User: How does a small protein grip a surface made largely of nonpolar side chains and exposed backbone, with only scattered charges? The target is the acyl-coenzyme A thioesterase THEM4 from Actinomadura soli, and the binder is a 70-residue minibinder.

Target: MPGMPMSKDGPPAFPAGEFTFGPVYEGPPSYAHGGVSALVLDQVLGMAAAATGTPGMTATLELRYRRPTPLRVPLLVEAKASRVEGRKVYAAGTIAAPDGRVTVEATAMFVMPQRFVTSQY

Starting binder: MRLLWRRTIRRRDGSVAFELAYYEDGDRIRNRATWIDDDGRRTIDTIDLEPLPSGKRWRIVSISRERVDQ

In silico complex, binder last:
């Protein structure tokens, strides 16, 4: 049984995952709605950011729609936290089509509420 | 469902504000992020994963958010 990689001192990195949009998420004919792509990326980027130990709410989410994102095919979704700066966590991620071409790029910054106290674990 | 890893974040008054937890359930992994407000209301973000045959990649089975009032 495969398991998530585990670091000694923290959560496993969020792995690259496959995700498929069903037809209910159609925006342009035959393609996923750009807003739903944004929702998916916000969720996975937020999870990646929280895994650093500094969970935050989305302050910025910037997307670049490189190509239409197809429905009904497995898409590769990646997300990685890149930098923790006090209460700010920066993250970046992508959605790619099965041919390997990126359809959506995202960068985000999440801000931990000031009243939260970071864990020593 | 078996807990694999957990981290809690507290407020200055010691109350729990956020929990990130990873669980194993059969061949699935559940990533759960729980935000807890001052009134105890919870917002739970969940990403469920299952392994693909190669063992190197995961299928995202679901991405969901739910709100649990008091």
């Amino acid at each position: 049984m495969p398991g998530m990689p585990m670091s000694k001192d923290g959560p496993p990195a969020f792995p690259a995952g496959e995700f498929t949009f069903g037809p209910v998420y159609e925006g342009p004919p035959s393609y996923a709605h750009g807003g739903v792509s944004a929702l998916v990326l916000d969720q996975v980027l937020g999870m990646a950011a929280a895994a650093t130990g500094t969970p935050g709410m989305t302050a910025t989410l910037e997307l670049r729609y490189r190509r239409p994102t197809p429905l009904r095919v497995p898409l590769l979704v990646e997300a990685k936290a890149s930098r923790v700066e006090g209460r700010k966590v920066y993250a970046a991620g992508t959605i790619a089509a099965p041919d390997g071409r990126v359809t959506v790029e995202a960068t985000a910054m999440f801000v931990m509420p000031q009243r939260f106290v970071t864990s020593q674990y | 469902m078996r807990l694999l890893w957990r981290r809690t974040i507290r407020r200055r008054d010691g109350s729990v504000a956020f929990e990130l937890a990873y669980y194993e359930d059969g061949d699935r992994i559940r990533n759960r992020a729980t935000w807890i407000d001052d009134d105890g209301r919870r917002t739970i973000d969940t990403i469920d994963l299952e392994p693909l045959p190669s063992g190197k990649r995961w299928r995202i089975v679901s991405i969901s958010r739910e709100r649990v009032d008091q």

Expert: Such a surface calls for close packing and hydrogen bonds to backbone. This binder lays its strands across target helices and loops, with backbone bonds to target Glu18 and Val117. Every structure and outcome here is computed, not measured in a laboratory.

User: If I put serine in place of binder Arg7, does binding go down?

Expert: Yes, it is predicted to drop. Arg7 rests on target Gly53, and with serine no reliable pose emerges. Serine may be too short to reach the surface.

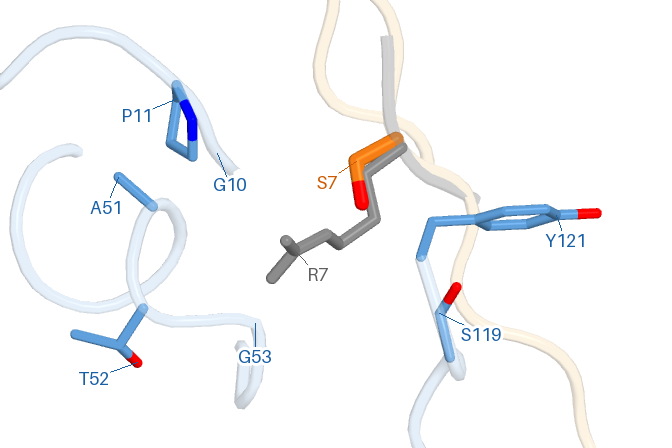
Serine in place of Arg7, overlaid on the earlier pose near target Gly53 and Tyr121, with the old side chain gray, the new orange and target residues blue. The close-ups each come from a single predicted structure, whose polar contacts are dashed; the text follows the consensus of the predictions, so the two can differ.

User: Are serine in place of Leu20 and tyrosine in place of Leu49 together an upgrade?

Expert: No, they are a predicted downgrade. Leu20 covers target Ala50 and Ala51, and Leu49 meets target Met4. The variant's placement is uncertain, and neither substitution can be blamed alone.

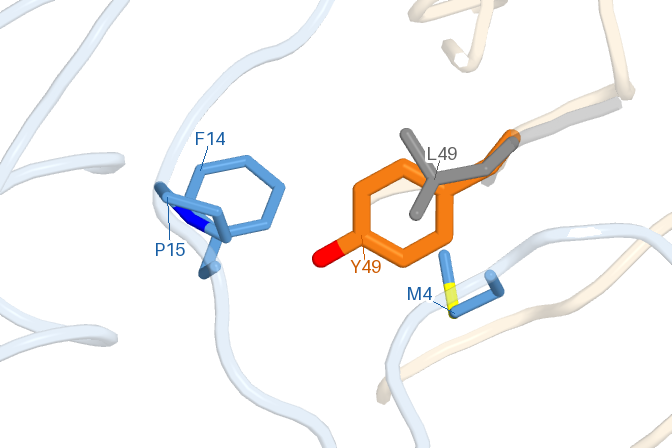
Tyrosine in place of Leu49, with target Met4, Phe14 and Pro15.

User: Predict how isoleucine in place of Arg59 affects complex formation.

Expert: It is predicted to be disfavoured. Arg59 only grazes target Glu18, yet the variant has no dependable pose. Losing a positive charge near that acid may matter. The starting binder remains the current lead.

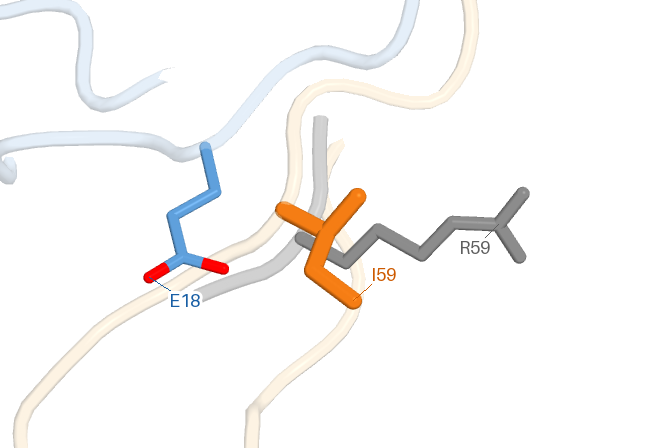
Isoleucine in place of Arg59, with target Glu18.

User: Would alanine in place of Leu4, with tryptophan in place of Leu49, be a step backward?

Expert: No, it is a large predicted step forward, and the pair enters the current lead. Position 49 trades target Met4 for Phe14 and Pro15, whose rings suit a broad aromatic face. Position 4 gives up a faint touch on target Met6. The new packing is a plausible cause, but neither substitution is tested alone.

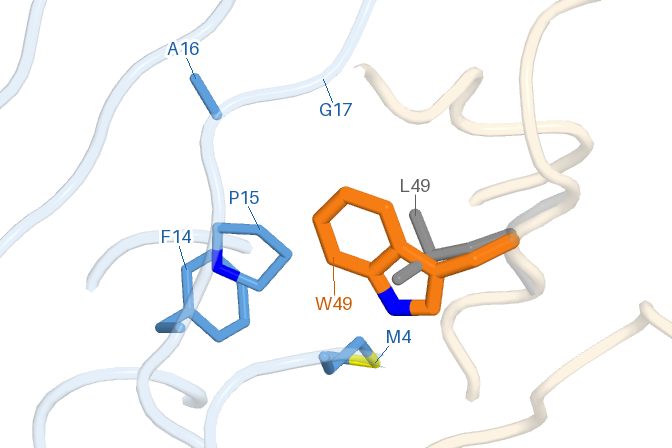
Tryptophan in place of Leu49, with target Met4, Phe14, Pro15 and Gly17.

User: How does glutamate in place of Thr8 change binding?

Expert: It boosts predicted binding and is carried forward. Thr8 has no stable contact, and glutamate merely brushes target Ser119. Binder Trp5 and Arg7, however, now lie against target Tyr121, and Trp5 also reaches target Met6, so the benefit may be indirect.

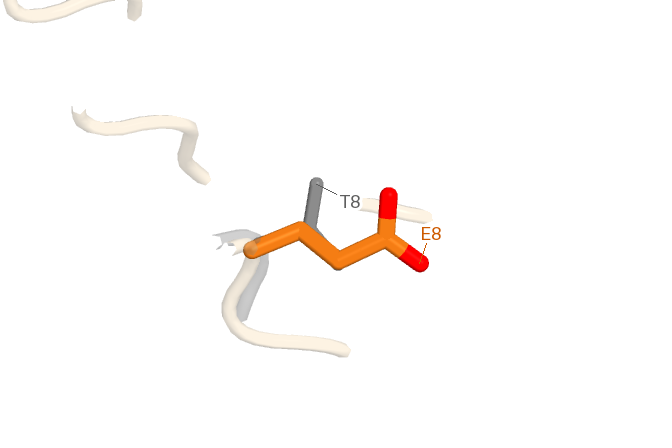
Glutamate in place of Thr8, with no target residue close enough to draw.

User: With valine in place of Trp58, does binding go down?

Expert: Yes, the prediction is a drop. Valine keeps the contact with target Pro15 and the backbone bond to target Glu18, and adds one to Ala16. But it loses target Pro2, while binder Trp49 leaves target Pro15. The large ring's coverage seems to outweigh the extra bond.

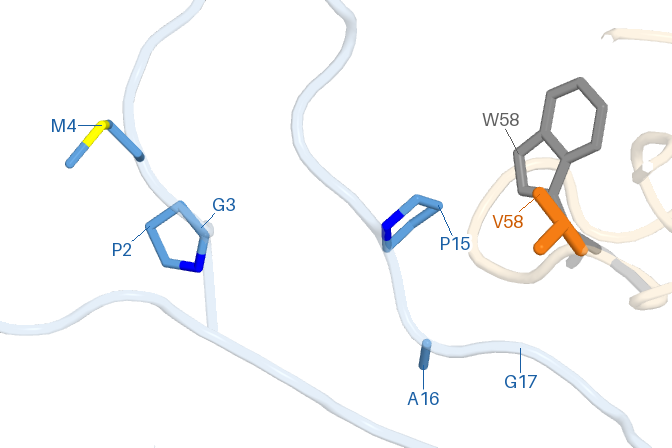
Valine in place of Trp58, with target Pro2, Pro15 and Ala16.

User: Is serine in place of Arg7 an upgrade over the current lead?

Expert: No, it is a steep predicted downgrade. Arg7 now packs against target Tyr121, while serine holds no lasting contact. Binder Leu20 also leaves that ring, and binder Arg12 loses its bonds to the backbone of target Gln114 and Arg115. Arginine's reach probably helps secure this end of the target.

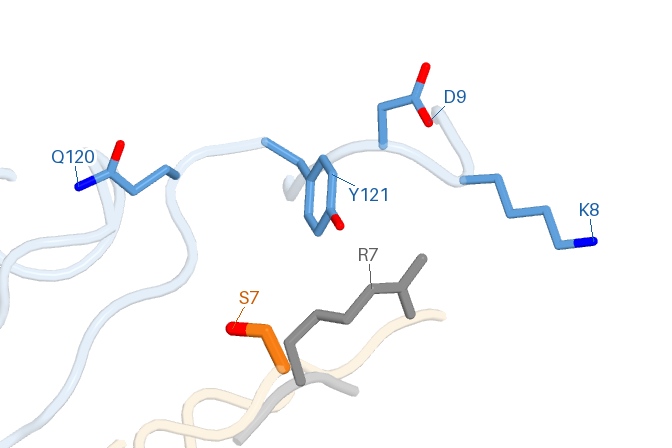
Serine in place of Arg7, with target Lys8, Asp9, Gln120 and Tyr121.

User: What do tryptophan in place of Tyr22 and glutamine in place of Ile47 do to complex formation?

Expert: They are predicted to leave it about the same, and are not kept. Position 22 retains target Met4 and exchanges Pro12 for Met6. Glutamine hydrogen-bonds to target Gln43 and still meets Met47, but gives up isoleucine's packing on Phe14 and Val44. Gains and losses may cancel.

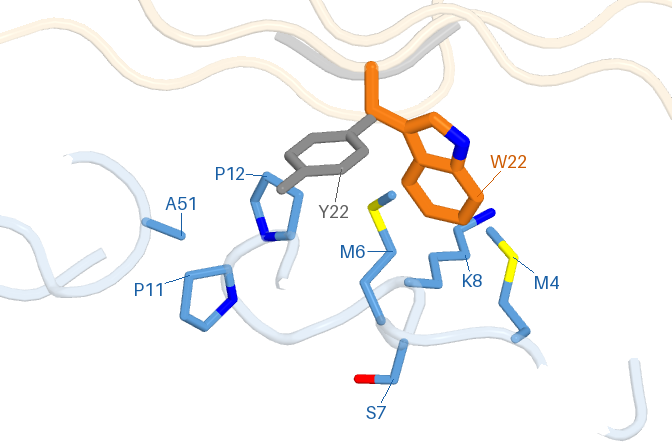
Tryptophan in place of Tyr22, with target Met4, Met6 and Pro12.

User: Would methionine in place of Trp5 be a step backward?

Expert: Yes, modelled binding worsens sharply. Trp5 spreads across target Met6, Gly10, Pro11, Pro12 and Tyr121, and hydrogen-bonds to the Gly10 backbone. Methionine, lacking both the flat ring and its NH, only skims target Met6. Binder Arg7 and Leu20 also lose target Tyr121, suggesting that Trp5 organizes this cluster.

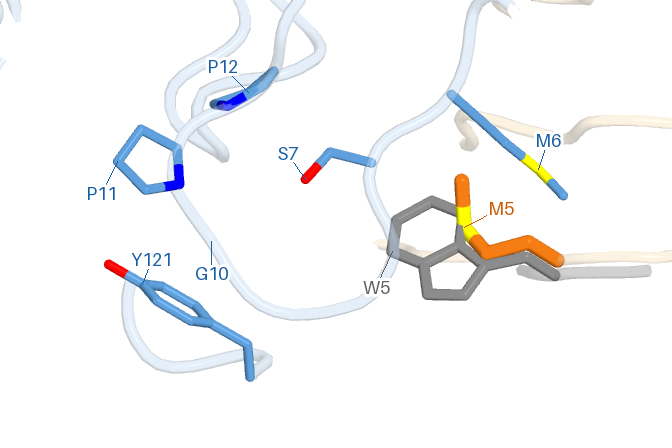
Methionine in place of Trp5, with target Met6, Gly10, Pro11, Pro12 and Tyr121.

User: Briefly, how does valine in place of Arg57 change binding?

Expert: It boosts computed binding and joins the current lead. Arginine makes only glancing contact with target Glu18 and Leu76, whereas valine nestles against both, plus Ala16 and Gly17. Binder Trp58 gains a backbone bond to target Ala16, and binder Arg59 a salt bridge to target Glu18. A compact side chain apparently lets these segments sit closer.

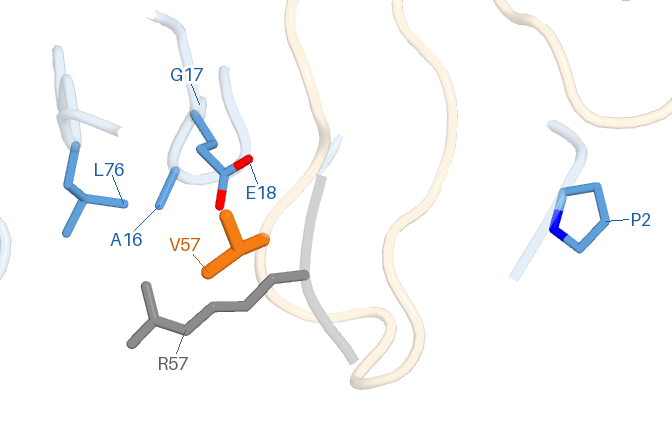
Valine in place of Arg57, with target Ala16, Gly17, Glu18 and Leu76.

User: If I introduce phenylalanine in place of Arg11, does binding go down?

Expert: Yes, it is expected to fall steeply. Arg11 sits near the like charge of target Arg115, so removing it looks attractive. Yet phenylalanine hardly touches target Arg115 or Ser119, binder Arg10 loses its backbone bond to target Val117, and binder Trp5 leaves target Tyr121. A shifted backbone pairing may cost more than the relieved repulsion saves.

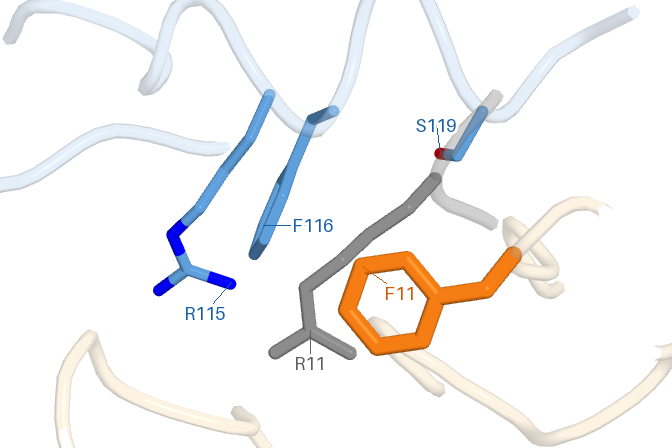
Phenylalanine in place of Arg11, with target Arg115, Phe116 and Ser119.

User: Is arginine in place of Glu24 an upgrade?

Expert: No, it is a predicted sideways move and is not retained. Neither side chain engages the target steadily, which may be why reversing the charge matters little. New hydrogen bonds elsewhere, to the backbone of target Asp9 and Gln114, bring no clear gain.

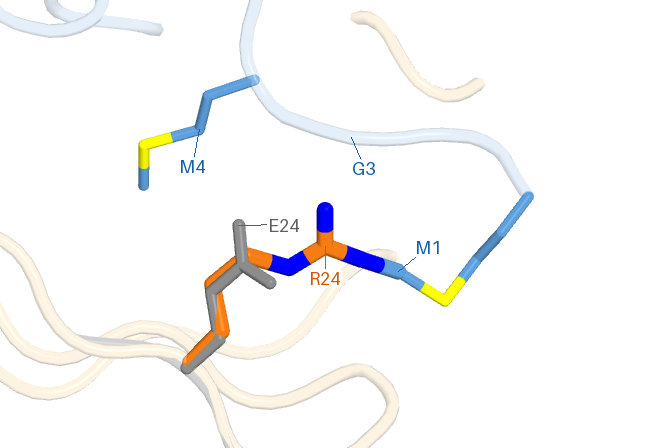
Arginine in place of Glu24, with target Met1, Gly3 and Met4.

User: Predict the effect of valine in place of Phe18 on complex formation.

Expert: It is predicted to be strongly disfavoured. Phenylalanine spans target Ala50 and Pro55. Valine keeps Pro55 and finds Phe116 but loses Ala50, while binder Trp5 and Arg7 leave target Tyr121. The smaller side chain probably lets the surrounding packing rearrange.

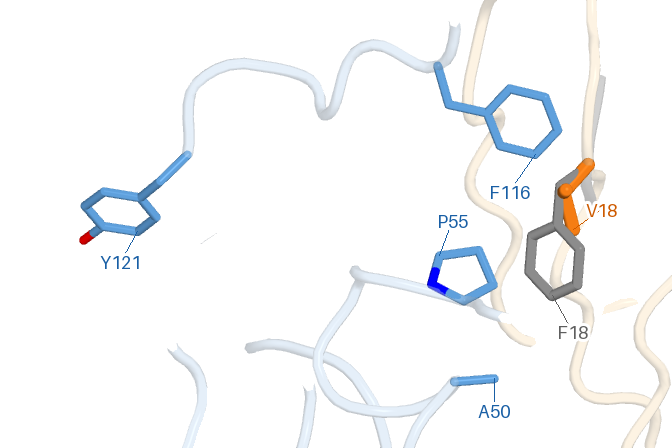
Valine in place of Phe18, with target Ala50, Pro55, Phe116 and Tyr121.

User: Would leucine in place of Asp38 be a step backward?

Expert: No, the prediction is more like standing still, so aspartate stays. Its salt bridge to target Arg115 disappears, and leucine finds no steady partner. Charge pairs exposed to water often contribute little, which may apply here.

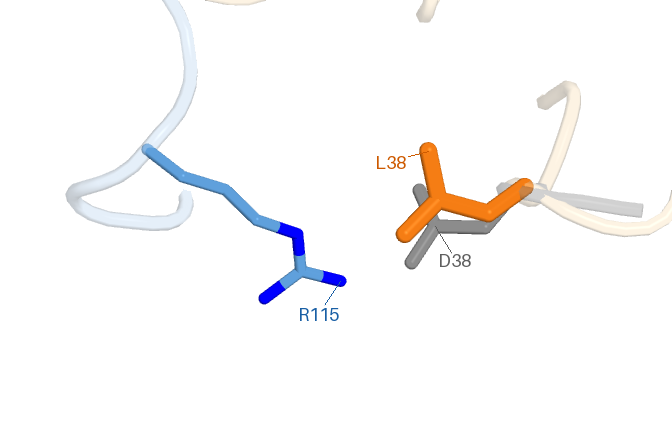
Leucine in place of Asp38, with target Arg115.

User: How does serine in place of Ile60 change binding?

Expert: It severely erodes predicted binding. Ile60 lies against target Gly17 and pairs its backbone with Glu18, while the serine variant cannot be placed reliably. Branched, nonpolar isoleucine favours strands and may shield that pairing from water.

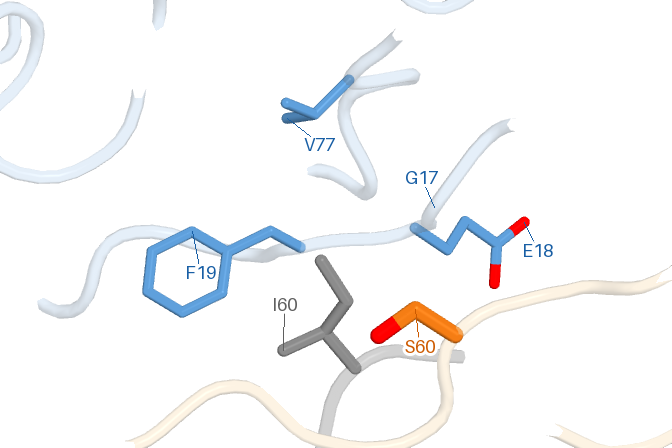
Serine in place of Ile60, with target Gly17, Glu18, Phe19 and Val77.

User: With methionine in place of Trp35, does binding go down?

Expert: Yes, the predicted drop is large. Tryptophan covers target Pro55, Gly56 and Phe116. Methionine keeps Gly56 and Phe116 but swaps Pro55 for Met57, and binder Trp5 and Leu20 lose target Tyr121. A flexible chain seems a poor replacement for a rigid ring against proline.

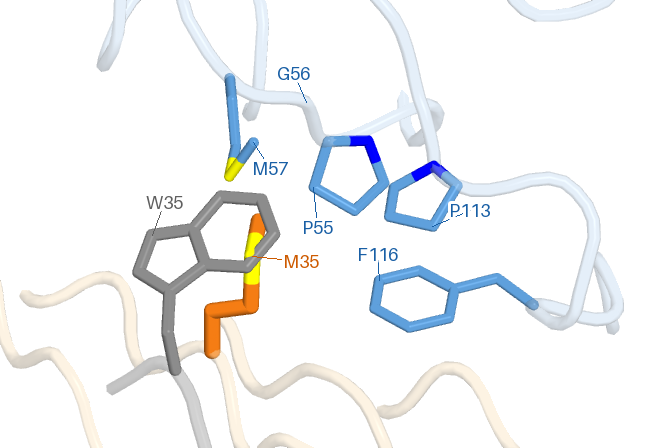
Methionine in place of Trp35, with target Pro55, Gly56, Met57 and Phe116.

User: Which design is best overall, and what does this target want?

Expert: The best carries alanine in place of Leu4, glutamate in place of Thr8, tryptophan in place of Leu49 and valine in place of Arg57. It is predicted to bind far better than the start, with a confidently modelled interface.

Final binder: MRLAWRREIRRRDGSVAFELAYYEDGDRIRNRATWIDDDGRRTIDTIDWEPLPSGKVWRIVSISRERVDQ

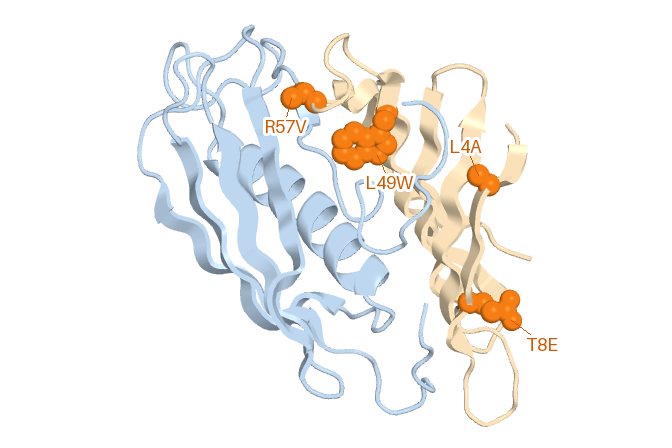
The whole final complex, with the target pale blue, the binder pale orange and side chains that differ from the start as orange spheres.

The predictions favour large aromatics on the binder: Trp5 against target Tyr121, Phe18 and Trp35 around target Pro55, and Trp58 on target Pro15. Trp49 against target Phe14 and Pro15 fits this pattern, though its gain comes only together with Ala4.

Along target Ala16 to Glu18, they favour backbone pairing supported by the binder's compact Val57, nonpolar Ile60 and positively charged Arg59. Near the target's far end, they favour long binder Arg7 against target Tyr121, with binder Glu8 and Arg11 seemingly helping indirectly and the backbone bond to target Val117 intact.

Binder positions 24 and 38 appear tolerant, as do 22 and 47 in the pairing tried. The predictions argue against shrinking the aromatic anchors, putting serine at binder positions 7 or 60, and replacing binder Arg11 with phenylalanine simply to remove a like charge.